# Design review: a minibinder for a pRiA4b Orf3-like domain

This site asks a binder to cover exposed hydrocarbon while accommodating the charges around it. The target, a bacterial plasmid pRiA4b Orf3-like domain-containing protein, presents aromatic and aliphatic side chains among acidic loops and a few basic residues. The binder has 75 residues. Every structure and binding effect here is computed, and none is measured.

Target sequence: MSSFKLKLEELEVIVYSFKVALFYEKRIFRQIDMLGSQTLEDFHNVIFRAFDRFDEHLYSFYITQEAMKNIRKIVNSKEYSLPDEFDDNPFFPGKEKGNVTKTKIASLGLKEKEKLYYLFDFGDEWWHEITLLSTYNTKDETGFPKITKKASDSPDQYEYYEEE

Starting binder: RYRFFYRFYYLSEEEREKIIKALRDLDERGLYSKEDALRYIKENFDYFVYSFFYKRLESPRFLPRALRFYRENYR

## The target's helix and Glu125 loop

The first candidate combines R7Y and Y54V. Binder Arg7 touches target Val75 and makes a backbone hydrogen bond with Glu125, while binder Tyr54 rests on target Phe86. After both mutations, predicted affinity is much higher, and they carry forward. Tyr7 keeps its predecessor's contacts and adds target Ile71 and Arg72, and Val54 still reaches Phe86. Removing a positive charge near Arg72 may help, though either mutation could drive the gain.

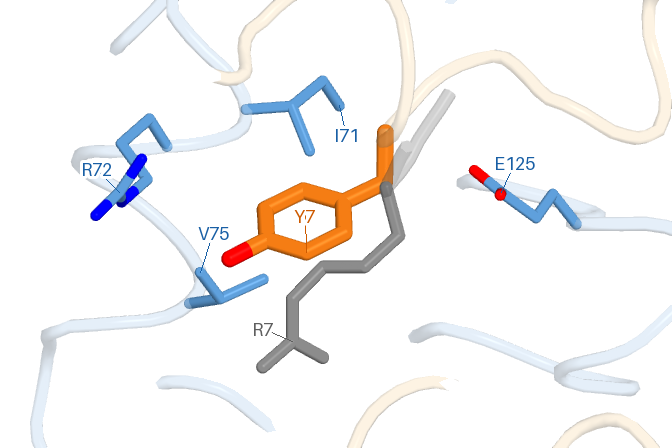
R7Y beside target Ile71, Arg72, Val75 and Glu125, with the old side chain gray, the new one orange and target residues blue. Dashes in these pictures mark polar contacts in a single prediction; some don't hold up in repeat predictions, and the text doesn't count them.

L11Y replaces a binder leucine that only grazes target Arg72. With it in place, the model puts binding far below that of the best design so far. Tyr11 finds no stable partner, binder Tyr6 loses its backbone bond with target Glu125, and Tyr7 leaves Arg72. The larger ring probably unsettles the neighboring helix.

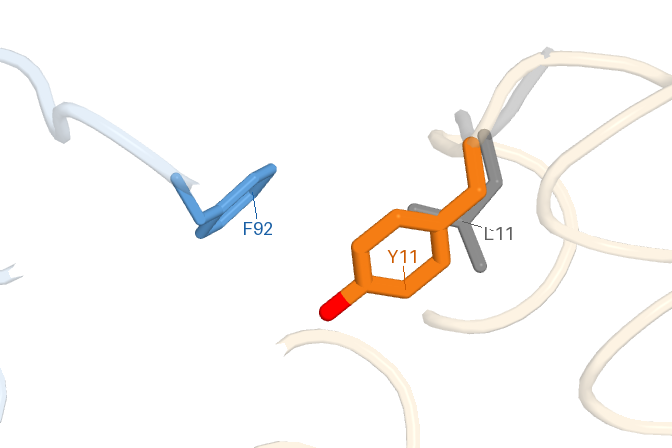
L11Y with target Phe92, the old binder overlaid on the new pose.

R3S and Y6R come together. Binder Arg3 skims target Asp124, Glu125 and Tyr161, while binder Tyr6 lies against Tyr24 and Glu125. Given this pair, the model expects diminished binding. Ser3 makes little contact, and Arg6 retains only Tyr24. The lost backbone bond with Glu125 may matter, and the nearby acid evidently does not guarantee arginine a salt bridge.

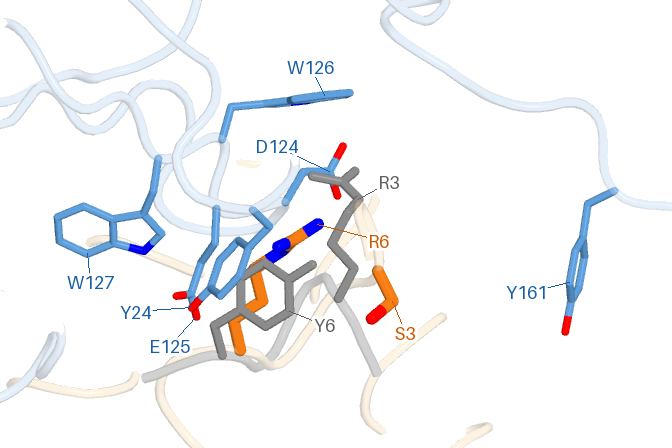
Y6R and R3S near target Tyr24, Asp124, Glu125, Trp126 and Trp127.

E15S and F62Q alter binder Glu15, which forms a salt bridge with target Arg72, and binder Phe62, which covers target Gly123. Predicted affinity drops sharply. The model cannot place this binder reliably, so the missing charge and the missing ring both remain suspects.

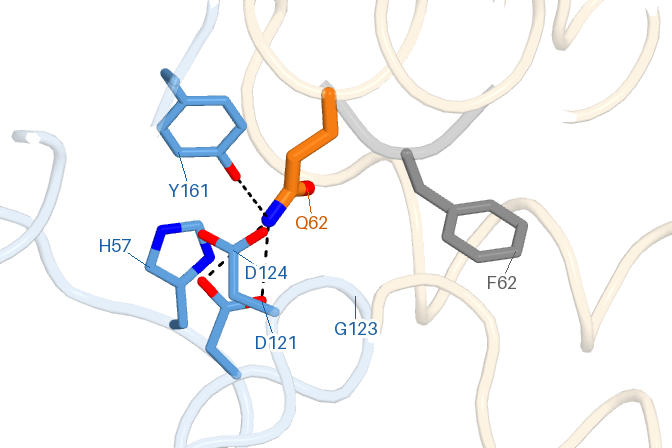
F62Q near target His57, Asp121, Gly123, Asp124 and Tyr161.

## Around target Phe122, Phe86 and Arg72

K55R changes a binder lysine that lies against target Leu58 and Phe122 and pairs with Glu79, close to the like-charged Lys97. After this mutation, computed affinity is higher, and it is kept. Arg55 preserves those interactions, adding contact with target Phe86 and a hydrogen bond to Ser60. Its broad guanidinium group probably serves polar and aromatic neighbors better than lysine's compact tip.

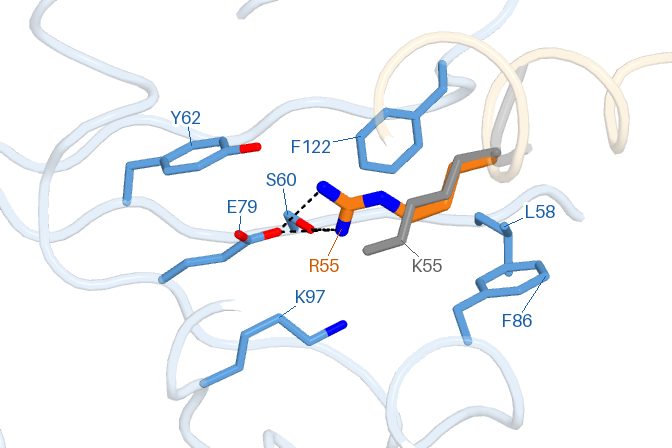
K55R among target Leu58, Ser60, Glu79, Phe86, Lys97 and Phe122.

K42Q affects a binder residue with no lasting target contact, while V54Y restores the ring where binder Val54 meets target Phe86. With both in place, the candidate is predicted to underperform the best design so far. Tyr54 touches target Glu85 as well as Phe86, but binder Arg55 loses target Leu58. Bulk at position 54 may displace its neighbor, although K42Q could contribute.

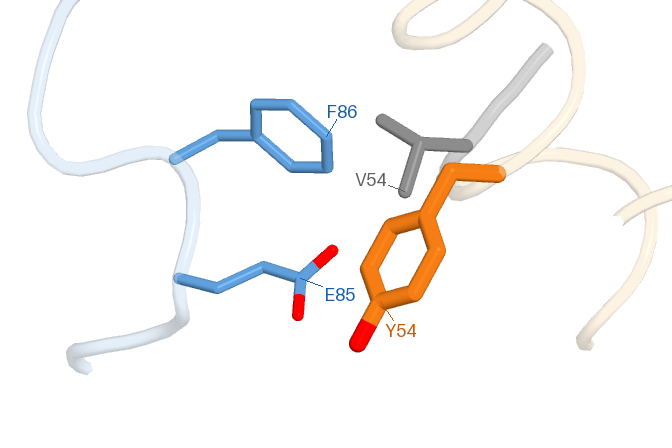
V54Y beside target Glu85 and Phe86.

Y10I and F62Y change binder Tyr10, which spans target Asn70, Ile71 and Arg72, and the binder ring over Gly123. Given these mutations, the model expects weaker binding. Ile10 trades Asn70 for Val75, and Tyr62 stays on Gly123. Two salt bridges disappear, binder Glu15 to target Arg72 and binder Arg56 to target Glu125, which may explain the decline.

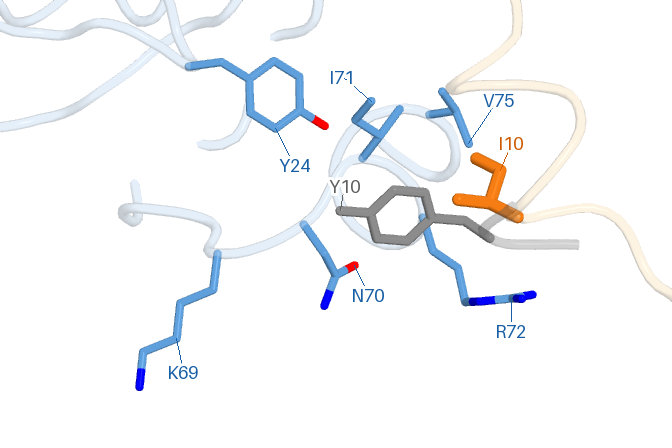
Y10I near target Asn70, Ile71, Arg72 and Val75.

R55L replaces the binder arginine that engages target Leu58, Ser60, Glu79, Phe86 and Phe122. Its modelled affinity falls far short of the best design so far. Of those partners, Leu55 retains only Phe122. Relieving the repulsion from target Lys97 apparently cannot repay the lost reach and polar bonds.

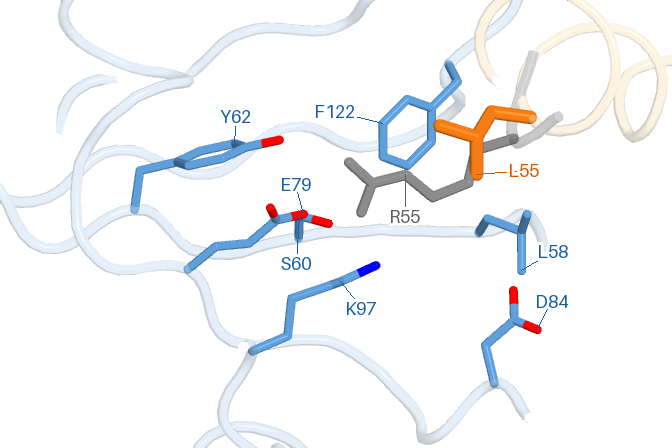
R55L among target Leu58, Ser60, Glu79, Lys97 and Phe122.

## The target's acidic tail and hydrophobic patches

R3K and Y7L arrive together. Binder Arg3 now touches target Trp126 and pairs with Glu164, while binder Tyr7 covers Ile71, Arg72 and Val75. After these mutations, predicted affinity is higher, and both carry forward. Lys3 pairs with target Glu159. Leu7 keeps the backbone bond with Glu125 and exchanges Arg72 for Phe91, and binder Tyr6 gains target Trp127. Leucine plausibly suits this hydrophobic cluster, but its share of the gain is unresolved.

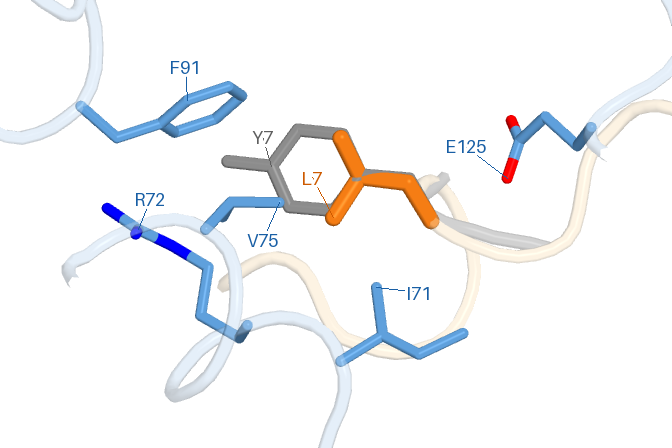
Y7L among target Ile71, Arg72, Val75, Phe91 and Glu125.

E15N and R61K alter two salt bridges: binder Glu15 to target Arg72, and binder Arg61 to target Asp124. Arg61 also lies against target Tyr158 and Tyr161. With this pair, the binder is predicted to fall well behind the best design so far. No dependable pose emerges. Both candidates lacking Glu15 behave this way, which suggests its charge matters, though each carries another mutation.

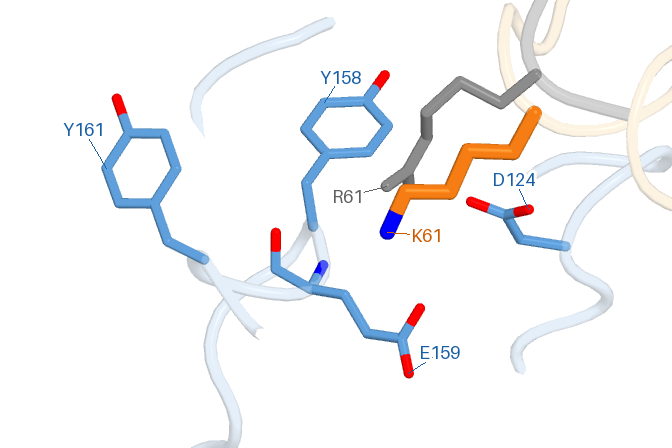
R61K near target Asp124, Tyr158, Glu159 and Tyr161.

Y50E and F62L replace two binder rings. Tyr50 hydrogen-bonds to target Glu85 and touches Phe86, while Phe62 covers target Gly123. Given both, the model expects greatly diminished binding. The complex again has no trustworthy arrangement. Glu50 could be repelled by Glu85, and leucine may cover the exposed backbone at glycine less well than a flat ring.

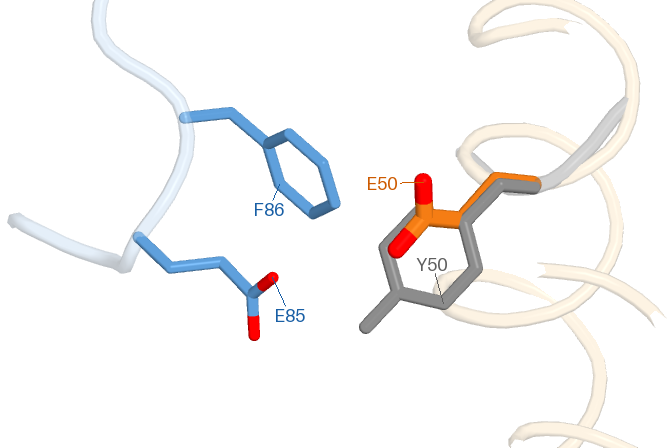
Y50E near target Glu85 and Phe86, the variant overlaid on the earlier design's pose.

## The target's Phe86 loop and its surroundings

S51L accompanies R55L. Binder Ser51 touches target Phe86 and Pro90, and binder Arg55 contacts Leu58, Phe122 and Glu79. Predicted affinity is much reduced. Leu51 reaches no new partner, and Leu55 again keeps only Phe122. R55L was costly alone, so it could account for this result.

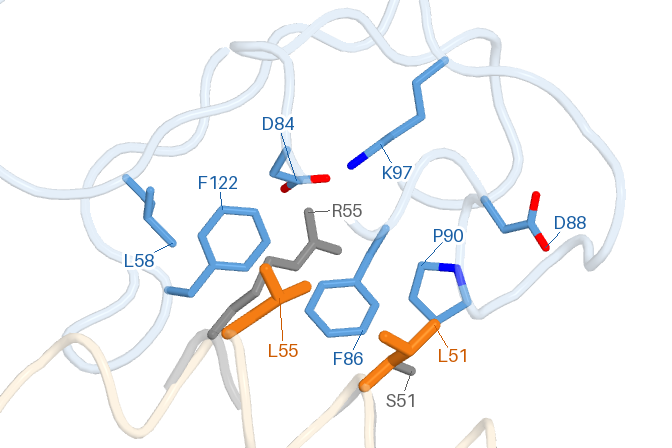
R55L and S51L near target Leu58, Phe86, Pro90 and Phe122.

Y10F removes the hydroxyl from the binder ring on target Asn70, Ile71 and Arg72, while V54L enlarges the binder side chain on Phe86. After the pair, computed affinity is lower. Phe10 keeps the same partners and Leu54 adds target Glu85. As with Tyr54, binder Arg55 loses target Leu58, hinting that position 54 has little spare room.

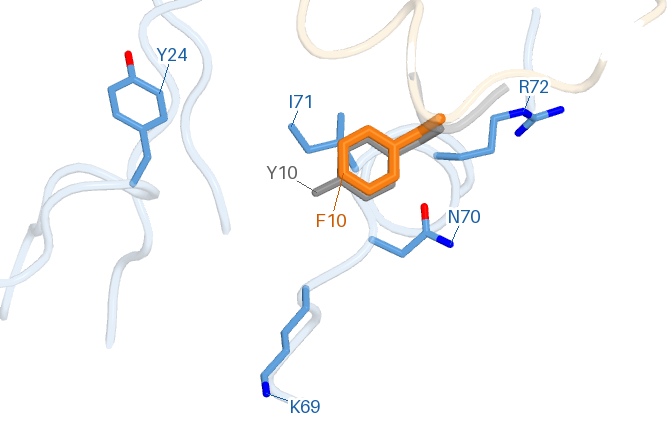
Y10F beside target Asn70, Ile71 and Arg72.

F4N and S51W change binder Phe4, on target Asp124, and binder Ser51, on Phe86 and Pro90. With both, the model has the candidate roughly matching the best design so far, and neither is adopted. The binder shifts: Asn4 still touches Asp124, Trp51 meets target Val75, and binder Leu7 loses Val75 and Phe91. New contacts seem merely to replace old ones.

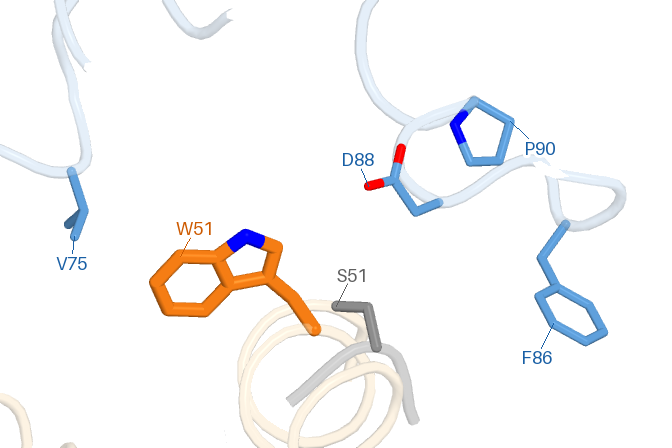
S51W near target Val75, Phe86, Asp88 and Pro90.

## The interface rim and target Asp124

R68K exchanges a binder arginine that just brushes target Glu164. Given this mutation, the model expects essentially unaltered binding, and it is not kept. Lys68 touches target Glu163, suggesting that either basic residue suits this edge.

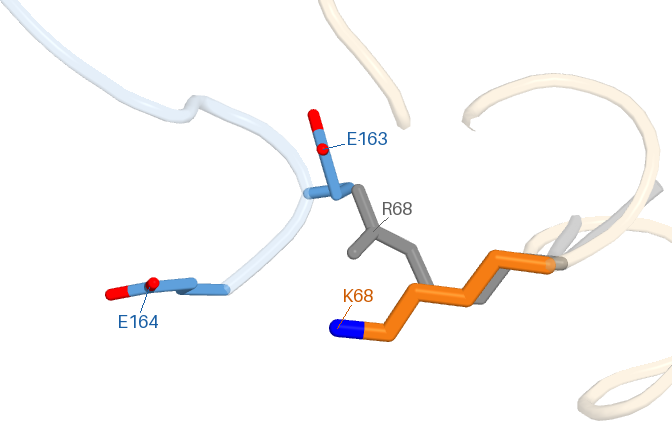
R68K beside target Glu163 and Glu164.

F5L and Y47S affect binder Phe5, which grazes target Glu125, and binder Tyr47, which touches Phe86 and Pro90 and hydrogen-bonds to Asp88. Predicted affinity is about retained, and the best design so far stands. Leu5 remains marginal, and Ser47 has no stable contact. New hydrogen bonds may compensate, from binder Tyr10 to the backbone of target Lys69 and from binder Arg55 to target Ser60.

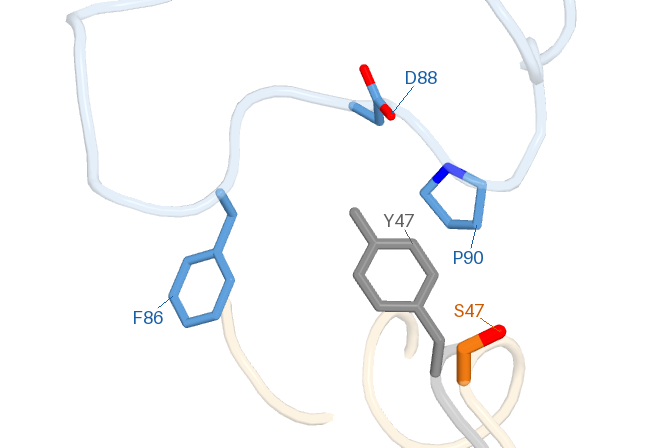
Y47S near target Phe86, Asp88 and Pro90.

Y50N and R65H replace binder Tyr50, on target Glu85 and Phe86, and binder Arg65, paired with target Asp124. After these mutations, modelled affinity is lower. Asn50 keeps only Phe86, and His65 touches target Tyr161 without a salt bridge. Binder Arg56 also loses its bridge to target Glu125, so weaker polar anchoring is a likely cause.

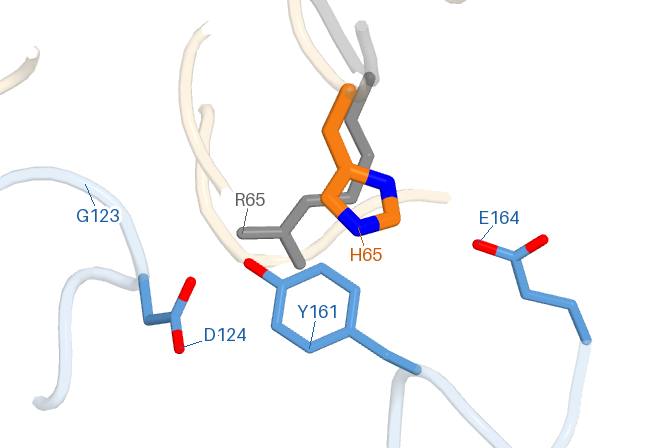
R65H near target Gly123, Asp124, Tyr161 and Glu164.

## What the target wants

The best design overall carries R3K, R7L, Y54V and K55R. Its interface is confidently modelled, and it is predicted to bind far better than the starting design.

Final binder: RYKFFYLFYYLSEEEREKIIKALRDLDERGLYSKEDALRYIKENFDYFVYSFFVRRLESPRFLPRALRFYRENYR

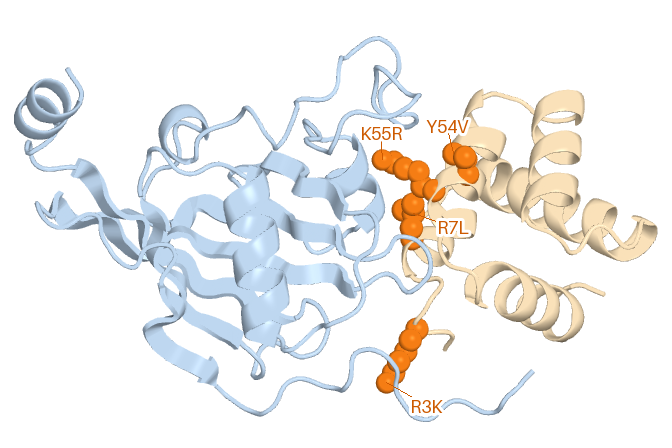
The final complex, target pale blue and binder pale orange, with side chains that differ from the start as orange spheres.

The clearest preference in the predictions is arginine at binder position 55, where a long, positive side chain reaches target Leu58, Phe122 and Glu79. Mostly on the evidence of paired mutations, they also favor leucine at 7 against target Ile71, Val75 and Phe91, and compact valine at 54 against Phe86. They support keeping the binder's aromatic Tyr6, Tyr10, Tyr50 and Phe62, along with its charge pairs: Glu15 opposite target Arg72, and Lys3, Arg56, Arg61 and Arg65 opposite the target's acidic loops. Binder positions 4, 5, 47, 51 and 68 appear more tolerant.

The predictions argue against leucine at binder position 55 and tyrosine at 11 and, less conclusively, against extra bulk at 54, an acid at 50 or a neutral residue at 15.